The starting design is a 73-residue minibinder that sets three helices and a loop against the flagellar assembly factor FliW from Myxococcia.

Target sequence: MSTAKNSTRGSRRSTAKRPPPAPTISTASVDLPAAVESPRFGRVAVDPAKVITFPRGMIGFPAQKRFVLLDHAPGSPFHWLQSVDEGGLAFPVASPLHFVTDYRPEYPSDLAEQVGEYGPEDLWLGVVVSFPPGEGRATLNLKAPVVLNSRSRLGVQLVLDNPAWPLRYALPAGA

Starting design: MSEEEKRYKELAKKAKKALKEYRKEVKKKPGRFPGHENSKAFQELLKILKKLTPEERVRVFLEGWEEEEEEEQ

The two are predicted to dock like this:
Amino acid sequence: MSTAKNSTRGSRRSTAKRPPPAPTISTASVDLPAAVESPRFGRVAVDPAKVITFPRGMIGFPAQKRFVLLDHAPGSPFHWLQSVDEGGLAFPVASPLHFVTDYRPEYPSDLAEQVGEYGPEDLWLGVVVSFPPGEGRATLNLKAPVVLNSRSRLGVQLVLDNPAWPLRYALPAGA
Amino acid sequence: MSEEEKRYKELAKKAKKALKEYRKEVKKKPGRFPGHENSKAFQELLKILKKLTPEERVRVFLEGWEEEEEEEQ
């Protein structure tokens, strides 16, 4: 995987009918930076092999399509989905099964069209965590999970129709 | 220590160990994030988490790391 120093972006959608060149010549990915500057994390190195592409962006952020998944802390079940194009943008995410062991989102029938073909071991499931101001409890967005396909490195944020999965599932107080 | 606290501490220790094993496997895989539906390590973690209350699950992931790191120094 090649690392690009100065990214230049053409279109927000990479669905042009005719890709520019056939993949027969040494082609570097010229649009990825070597690092992104984050107010929260400082300089975050961008490994092209680790970049996750969201062709439709995240909800509310349709233009933000390229992310890396960072650990929050060693051993933590929490992660950050850090934009590589806007260093000030990161979504705290967690695997909901750590907290809601019966969470079973219904994936859409066209999931493979959105994130590519996948086998049973390829999908990662996460939810955005929100931290209300003050002493409020953190909440998990069970209504709109993030699904990543490790094979294709594509991601999507879904919106589920099942009322059992609320937008703001409050984590209880710890002991 | 109460019986409930003893039970919690035993389960929490097992959960933290299982989570560490799962994270080690994740780091060895290409792409750095797991497909966890078929991960045996994650399924073992899930079995332990199902024995905890929702409050205890939050406690495990927020409080247990501090204790373990102090013991390992």
């Amino acid at each position: 995987m090649s690392t690009a120093k100065n990214s230049t972006r053409g279109s927000r959608r990479s669905t042009a009918k005719r890709p520019p060149p056939a993949p027969t010549i040494s082609t570097a990915s010229v649009d990825l930076p070597a690092a992104v500057e984050s107010p929260r994390f400082g300089r975050v190195a961008v490994d092209p092999a680790k970049v996750i592409t969201f062709p439709r962006g995240m909800i509310g952020f349709p233009a933000q399509k390229r992310f890396v998944l960072l650990d929050h802390a060693p051993g933590s079940p929490f992660h950050w989905l850090q934009s590589v194009d806007e260093g000030g943008l990161a979504f705290p995410v967690a695997s909901p099964l750590h907290f809601v062991t019966d969470y079973r989102p219904e994936y859409p029938s066209d999931l493979a069209e959105q994130v590519g073909e996948y086998g049973p071991e390829d999908l990662w499931l996460g939810v955005v965590v929100s931290f209300p101001p003050g002493e409020g409890r953190a909440t998990l967005n069970l209504k709109a999970p993030v699904v990543l396909n490790s094979r294709s490195r594509l991601g999507v944020q879904l919106v589920l129709d099942n009322p059992a999965w609320p937008l703001r599932y409050a984590l209880p107080a710890g002991a | 220590m109460s019986e409930e606290e003893k039970r919690y501490k035993e389960l929490a220790k097992k959960a933290k160990k299982a989570l560490k094993e799962y994270r080690k496997e994740v780091k060895k895989k290409p792409g750095r994030f797991p497909g966890h539906e078929n991960s045996k390590a994650f399924q073992e973690l899930l079995k332990i988490l199902k024995k905890l209350t929702p409050e205890e699950r939050v406690r495990v992931f927020l409080e247990g790391w501090e204790e373990e790191e102090e013991e390992e120094q």

Helix 1 meets the target's D71 and G75, and the following loop lies across the strands around target W124. Helices 2 and 3 share the target's stretch from L97 to T101, with helix 3 also reaching P77 and P172. Every structure here is computed, and every binding outcome is a prediction drawn from those models, not a measurement.

Binder F33, in the loop, nestles among the target's I52, L69, W124, L148, S150 and R153. What would you predict F33→D does to target engagement? It probably weakens it. The mutant cannot be placed reliably on the target, plausibly because a small, charged aspartate suits this largely hydrophobic patch poorly. The starting design remains the incumbent, the best so far.

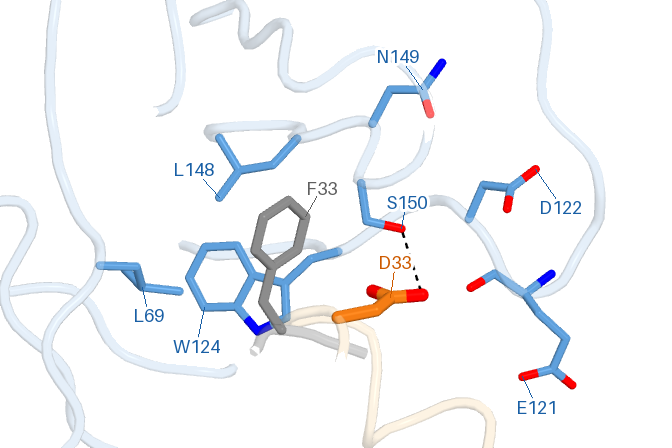
F33→D near target L69, W124 and L148, with the old side chain gray, the new one orange and the target's residues blue. In every panel, a dashed line is a polar contact in that particular model; the text goes by what most predictions agree on, which may be fewer bonds.

Binder E55, in helix 3, rests against target P172. Is predicted binding weaker or stronger with E55→N? Weaker, so glutamate stays. No dependable bound structure emerges, which leaves it unclear whether the lost charge, the shorter reach or asparagine's lower helix propensity is responsible.

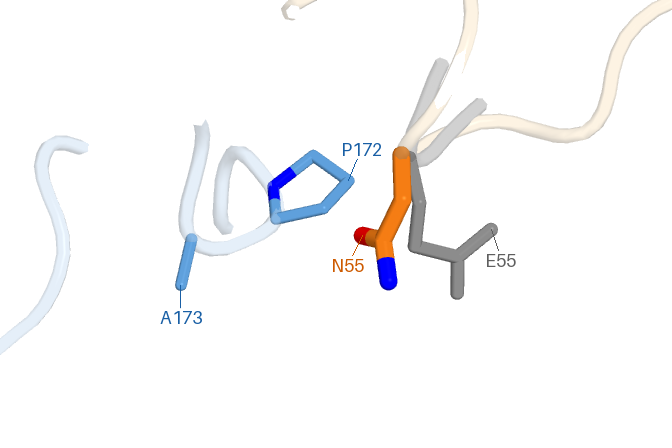
E55→N beside target P172 and A173.

Next door, binder P54 only grazes target P172. If the binder carried P54→L, would its predicted binding get stronger? Yes, and this mutant becomes the incumbent. Leucine settles against the target's F99, Y169, L171 and P172, probably covering hydrophobic surface that proline left open. Elsewhere, binder R57 gains a hydrogen bond to target T101 and binder W65 meets target A73, while binder V58 loses target L171.

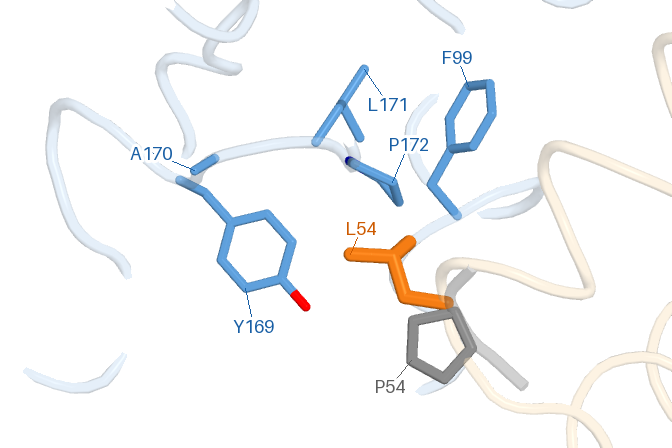
P54→L with target F99, Y169, L171 and P172.

Further along helix 3, F61 lies against the target's S76, P77 and F78. Is F61→Y tolerated without loss of predicted affinity? Yes, it even improves, and the mutation is kept. Tyrosine retains only P77 in this model. Its hydroxyl may suit a partly exposed site, but the contacts do not explain the gain.

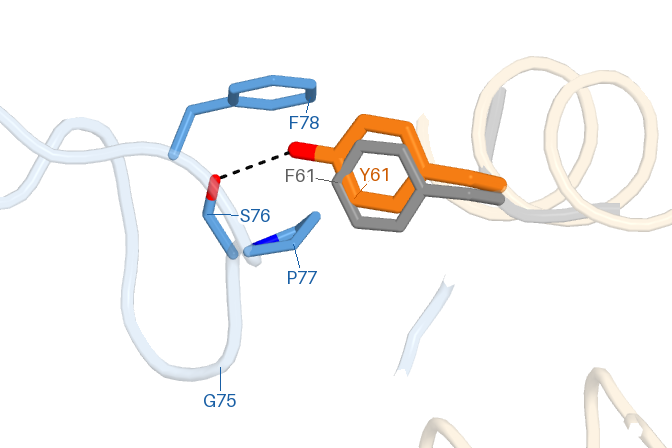
F61→Y alongside target S76, P77 and F78.

Binder F42, in helix 2, presses on target L97 and H98. How would you judge F42→V: does modelled binding drop? Yes, sharply, and the incumbent stands. Valine makes no lasting contact, and binder R57 loses its hold on target T101. New contacts elsewhere, including a salt bridge from binder R32 to target D122, do not compensate. Valine is probably too short to replace the ring.

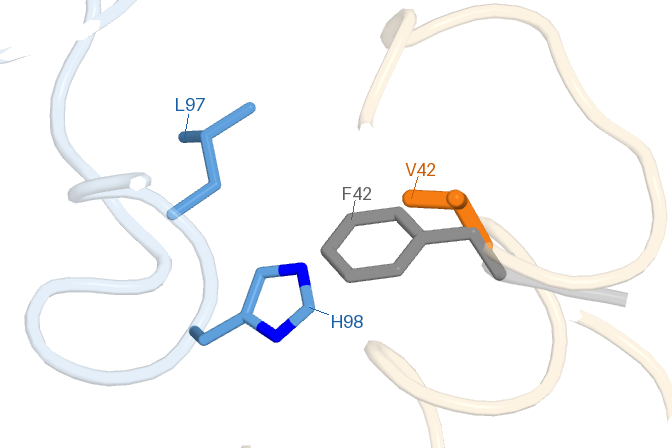
F42→V opposite target L97 and H98.

In the incumbent's loop, P34 has no consistent contact with the target. What consequence do you expect P34→G to have for engagement? Probably stronger engagement, and glycine is carried forward. It brushes target E121 through W124 and S150, while binder R32 gains a hydrogen bond to the backbone of target E121 and binder N38 stops packing against target P120. Glycine's flexibility may let the loop settle more comfortably.

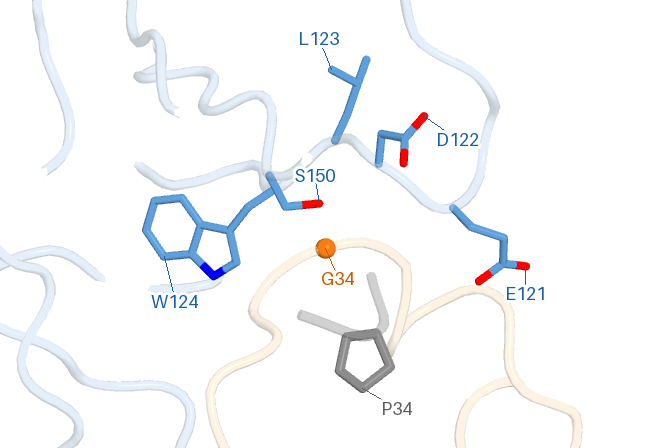
P34→G near target E121 through W124 and S150, with the old binder laid onto the new pose.

Binder F42 still leans on target L97 and H98. Weaker or stronger: how is the binder with F42→Q predicted to bind? Far weaker, so phenylalanine stays. The model finds no convincing way to seat this mutant. Glutamine is longer than valine, but its polar amide is presumably a poor substitute for a broad nonpolar face.

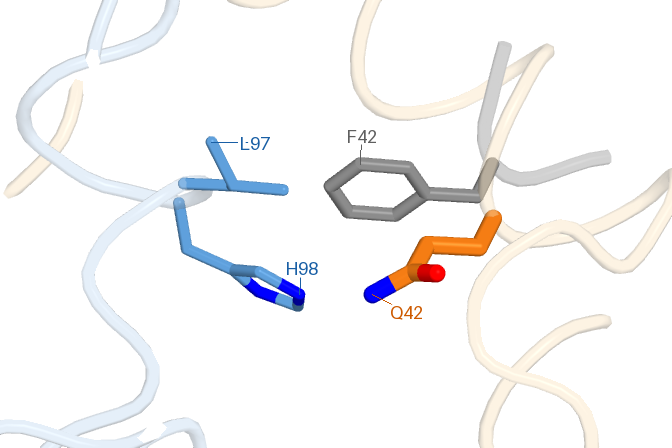
F42→Q with target L97 and H98.

Binder F33 now touches the target's I52, L69, W124, L148, N149 and S150. If the binder carried F33→L, would computed binding strengthen? No, it would stay about the same, and the incumbent is unchanged. Leucine keeps W124, L148 and S150, and binder R32 trades its hydrogen bond to the backbone of target E121 for a salt bridge with that residue. A smaller hydrophobic side chain seems to cover enough of the patch.

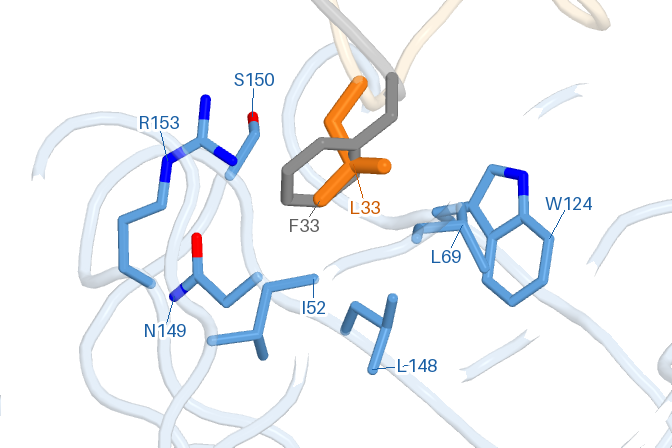
F33→L among target I52, L69, W124, L148 and S150.

Binder W65, in helix 3, has by now no stable partner on the target. Is W65→F tolerated without loss of expected affinity? Yes, the prediction even improves, making this the incumbent. Phenylalanine lies against target A73 and S76, suggesting that the smaller ring fits this target loop more readily than the bulky indole.

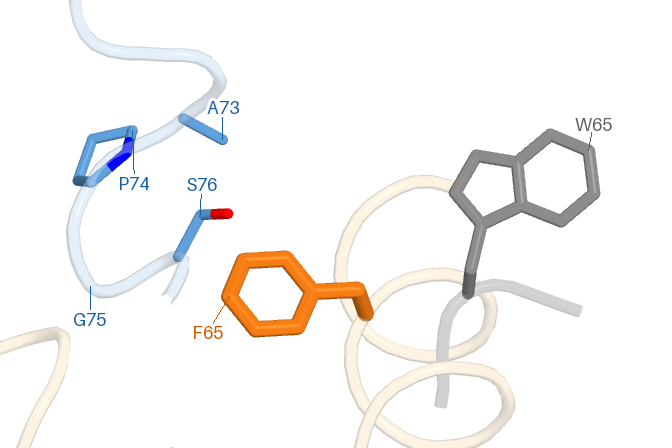
W65→F beside target A73 through S76.

In this new background, binder F33 keeps the same partners around target W124. Judge F33→L here: does predicted binding drop? No, it holds steady, and F33 is retained. Leucine again reaches target W124, L148 and S150, which may be the core of the patch. The hydrogen bonds from binder R32 and G35 to the backbones of target E121 and L123, respectively, disappear without evident cost.

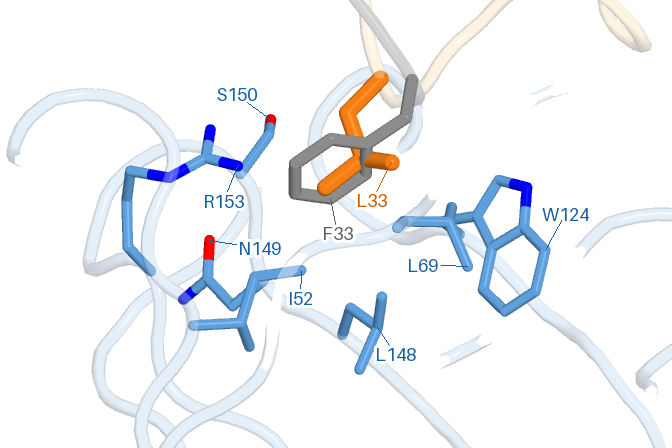
F33→L shown with target W124, L148, N149 and S150.

Binder V58, in helix 3, contacts the target's F99, P172 and A175. What do you predict V58→I does to engagement? Probably little or nothing, so valine stays. Isoleucine holds F99 and P172 but not A175, and its extra carbon apparently adds no useful packing.

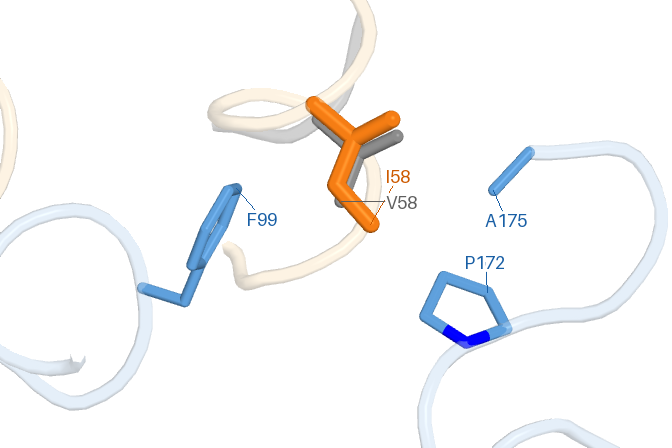
V58→I near target F99, P172 and A175.

Back in helix 2, F42 sits against target L97 and H98. Is modelled binding weaker or stronger with F42→D? Weaker, and the mutation is dropped. Aspartate hydrogen-bonds to target H98 and binder L46 picks up target L97, but binder Y22, V26 and G35 lose contacts with target H98, G75 and E121, respectively. A polar bond seems not to repay the loss of the ring.

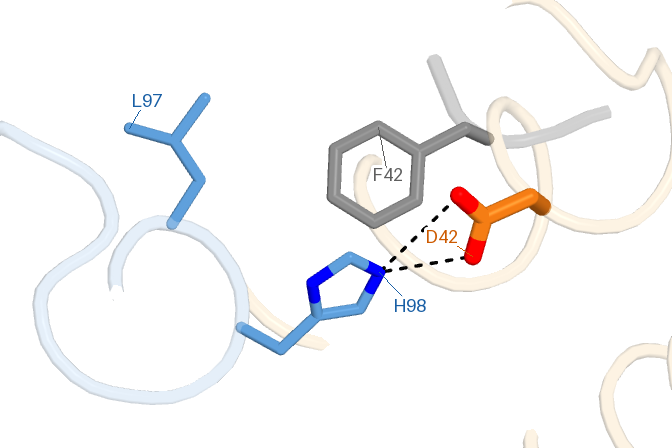
F42→D facing target L97 and H98.

The binder's loop residue N38 hydrogen-bonds to the backbone of target P120. If the binder carried N38→Y, would predicted binding get stronger? No, it would stay about level, and asparagine remains. Tyrosine rests against P120 instead, perhaps exchanging the hydrogen bond for packing of similar worth.

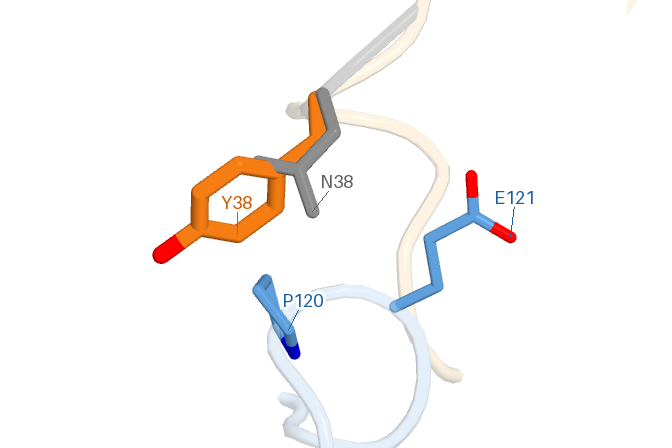
N38→Y beside target P120 and E121.

In helix 1, binder R23 donates a hydrogen bond to the backbone of target P74. Is R23→I tolerated without loss of computed affinity? Yes, it is essentially unchanged, and the incumbent stays. Isoleucine merely skims target P74 and G75, so the arginine's bond probably contributes little.

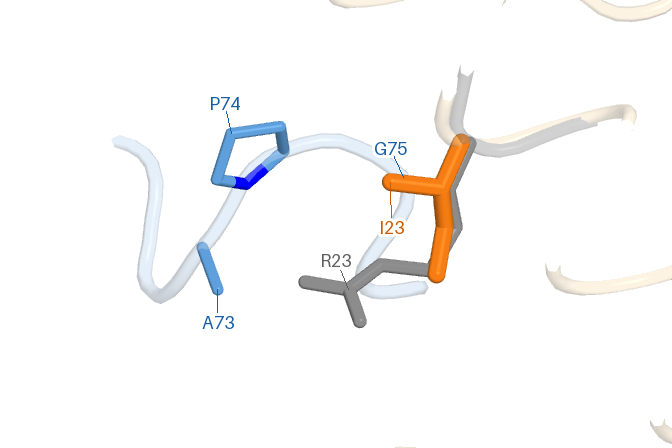
R23→I near target A73, P74 and G75.

Binder N38 still has its bond to the backbone of target P120. What is your judgment of N38→S: does expected binding fall? No, it holds, though the mutant is not adopted. Serine makes only glancing contact with target E121, which suggests that the bond is dispensable even with little packing to replace it.

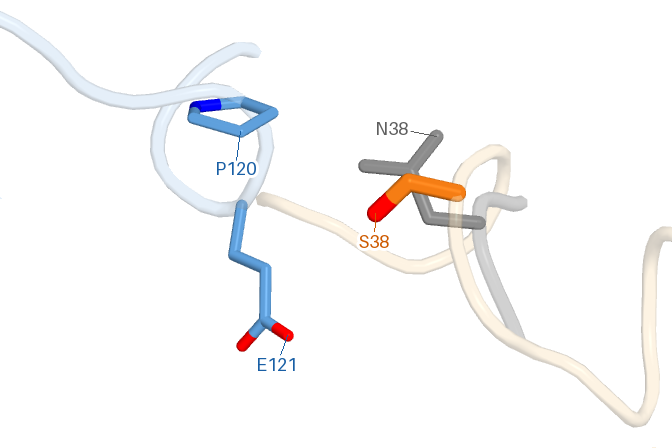
N38→S with target P120 and E121.

N38→V puts a branched, nonpolar side chain in place of that same hydrogen-bond donor to target P120. What consequence do you predict for engagement? Probably no change, and the incumbent stands. Valine lies against target P120 and E121. With aromatic, small polar and aliphatic replacements faring alike, this position appears permissive.

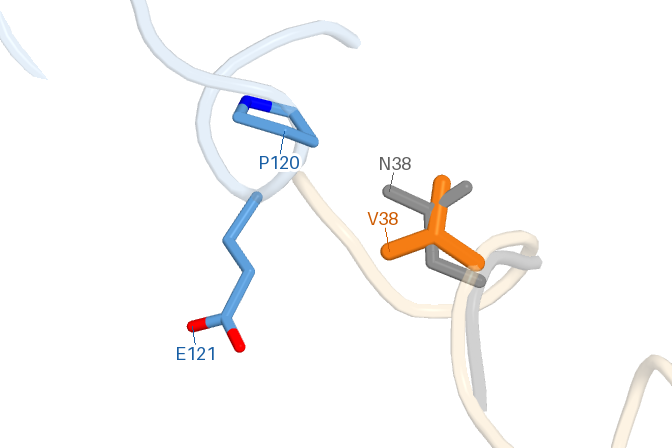
N38→V next to target P120 and E121.

The best design overall carries P34→G, P54→L, F61→Y and W65→F. It is predicted to bind far better than the start, and its interface is modelled with confidence.

Final design: MSEEEKRYKELAKKAKKALKEYRKEVKKKPGRFGGHENSKAFQELLKILKKLTLEERVRVYLEGFEEEEEEEQ

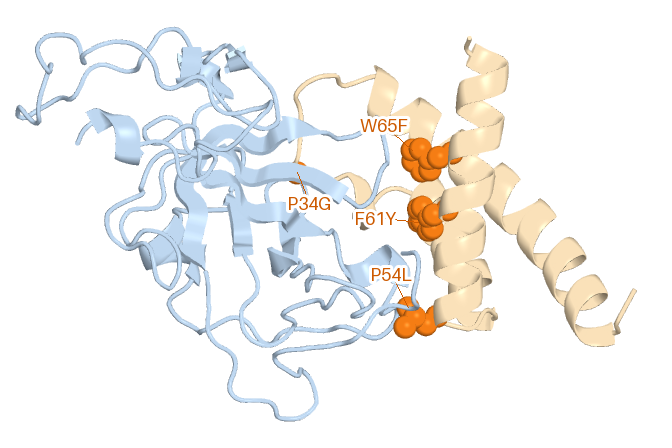
The whole final complex, with the target pale blue, the binder pale orange and the side chains that differ from the start as orange spheres.

The predictions favor a binder that covers this target's nonpolar patches with well-fitted hydrophobic side chains. Binder position 42 does best with phenylalanine against target L97 and H98. Position 33 accepts phenylalanine or leucine against target W124 and L148, and position 54 favors leucine over proline against target F99, Y169, L171 and P172. Further along helix 3, the preferred rings are phenylalanine at 65, against target A73 and S76, and tyrosine at 61, which in the final model touches target P77 and hydrogen-bonds to target H98. In the binder's loop, glycine is favored at 34, beside the backbone bonds from G35 to target E121 and L123.

Binder positions 23, 38 and 58 tolerate the replacements tried but gain nothing from them. The models advise against aspartate at 33, asparagine in place of glutamate at 55 and, above all, a smaller or polar substitute for the ring at 42.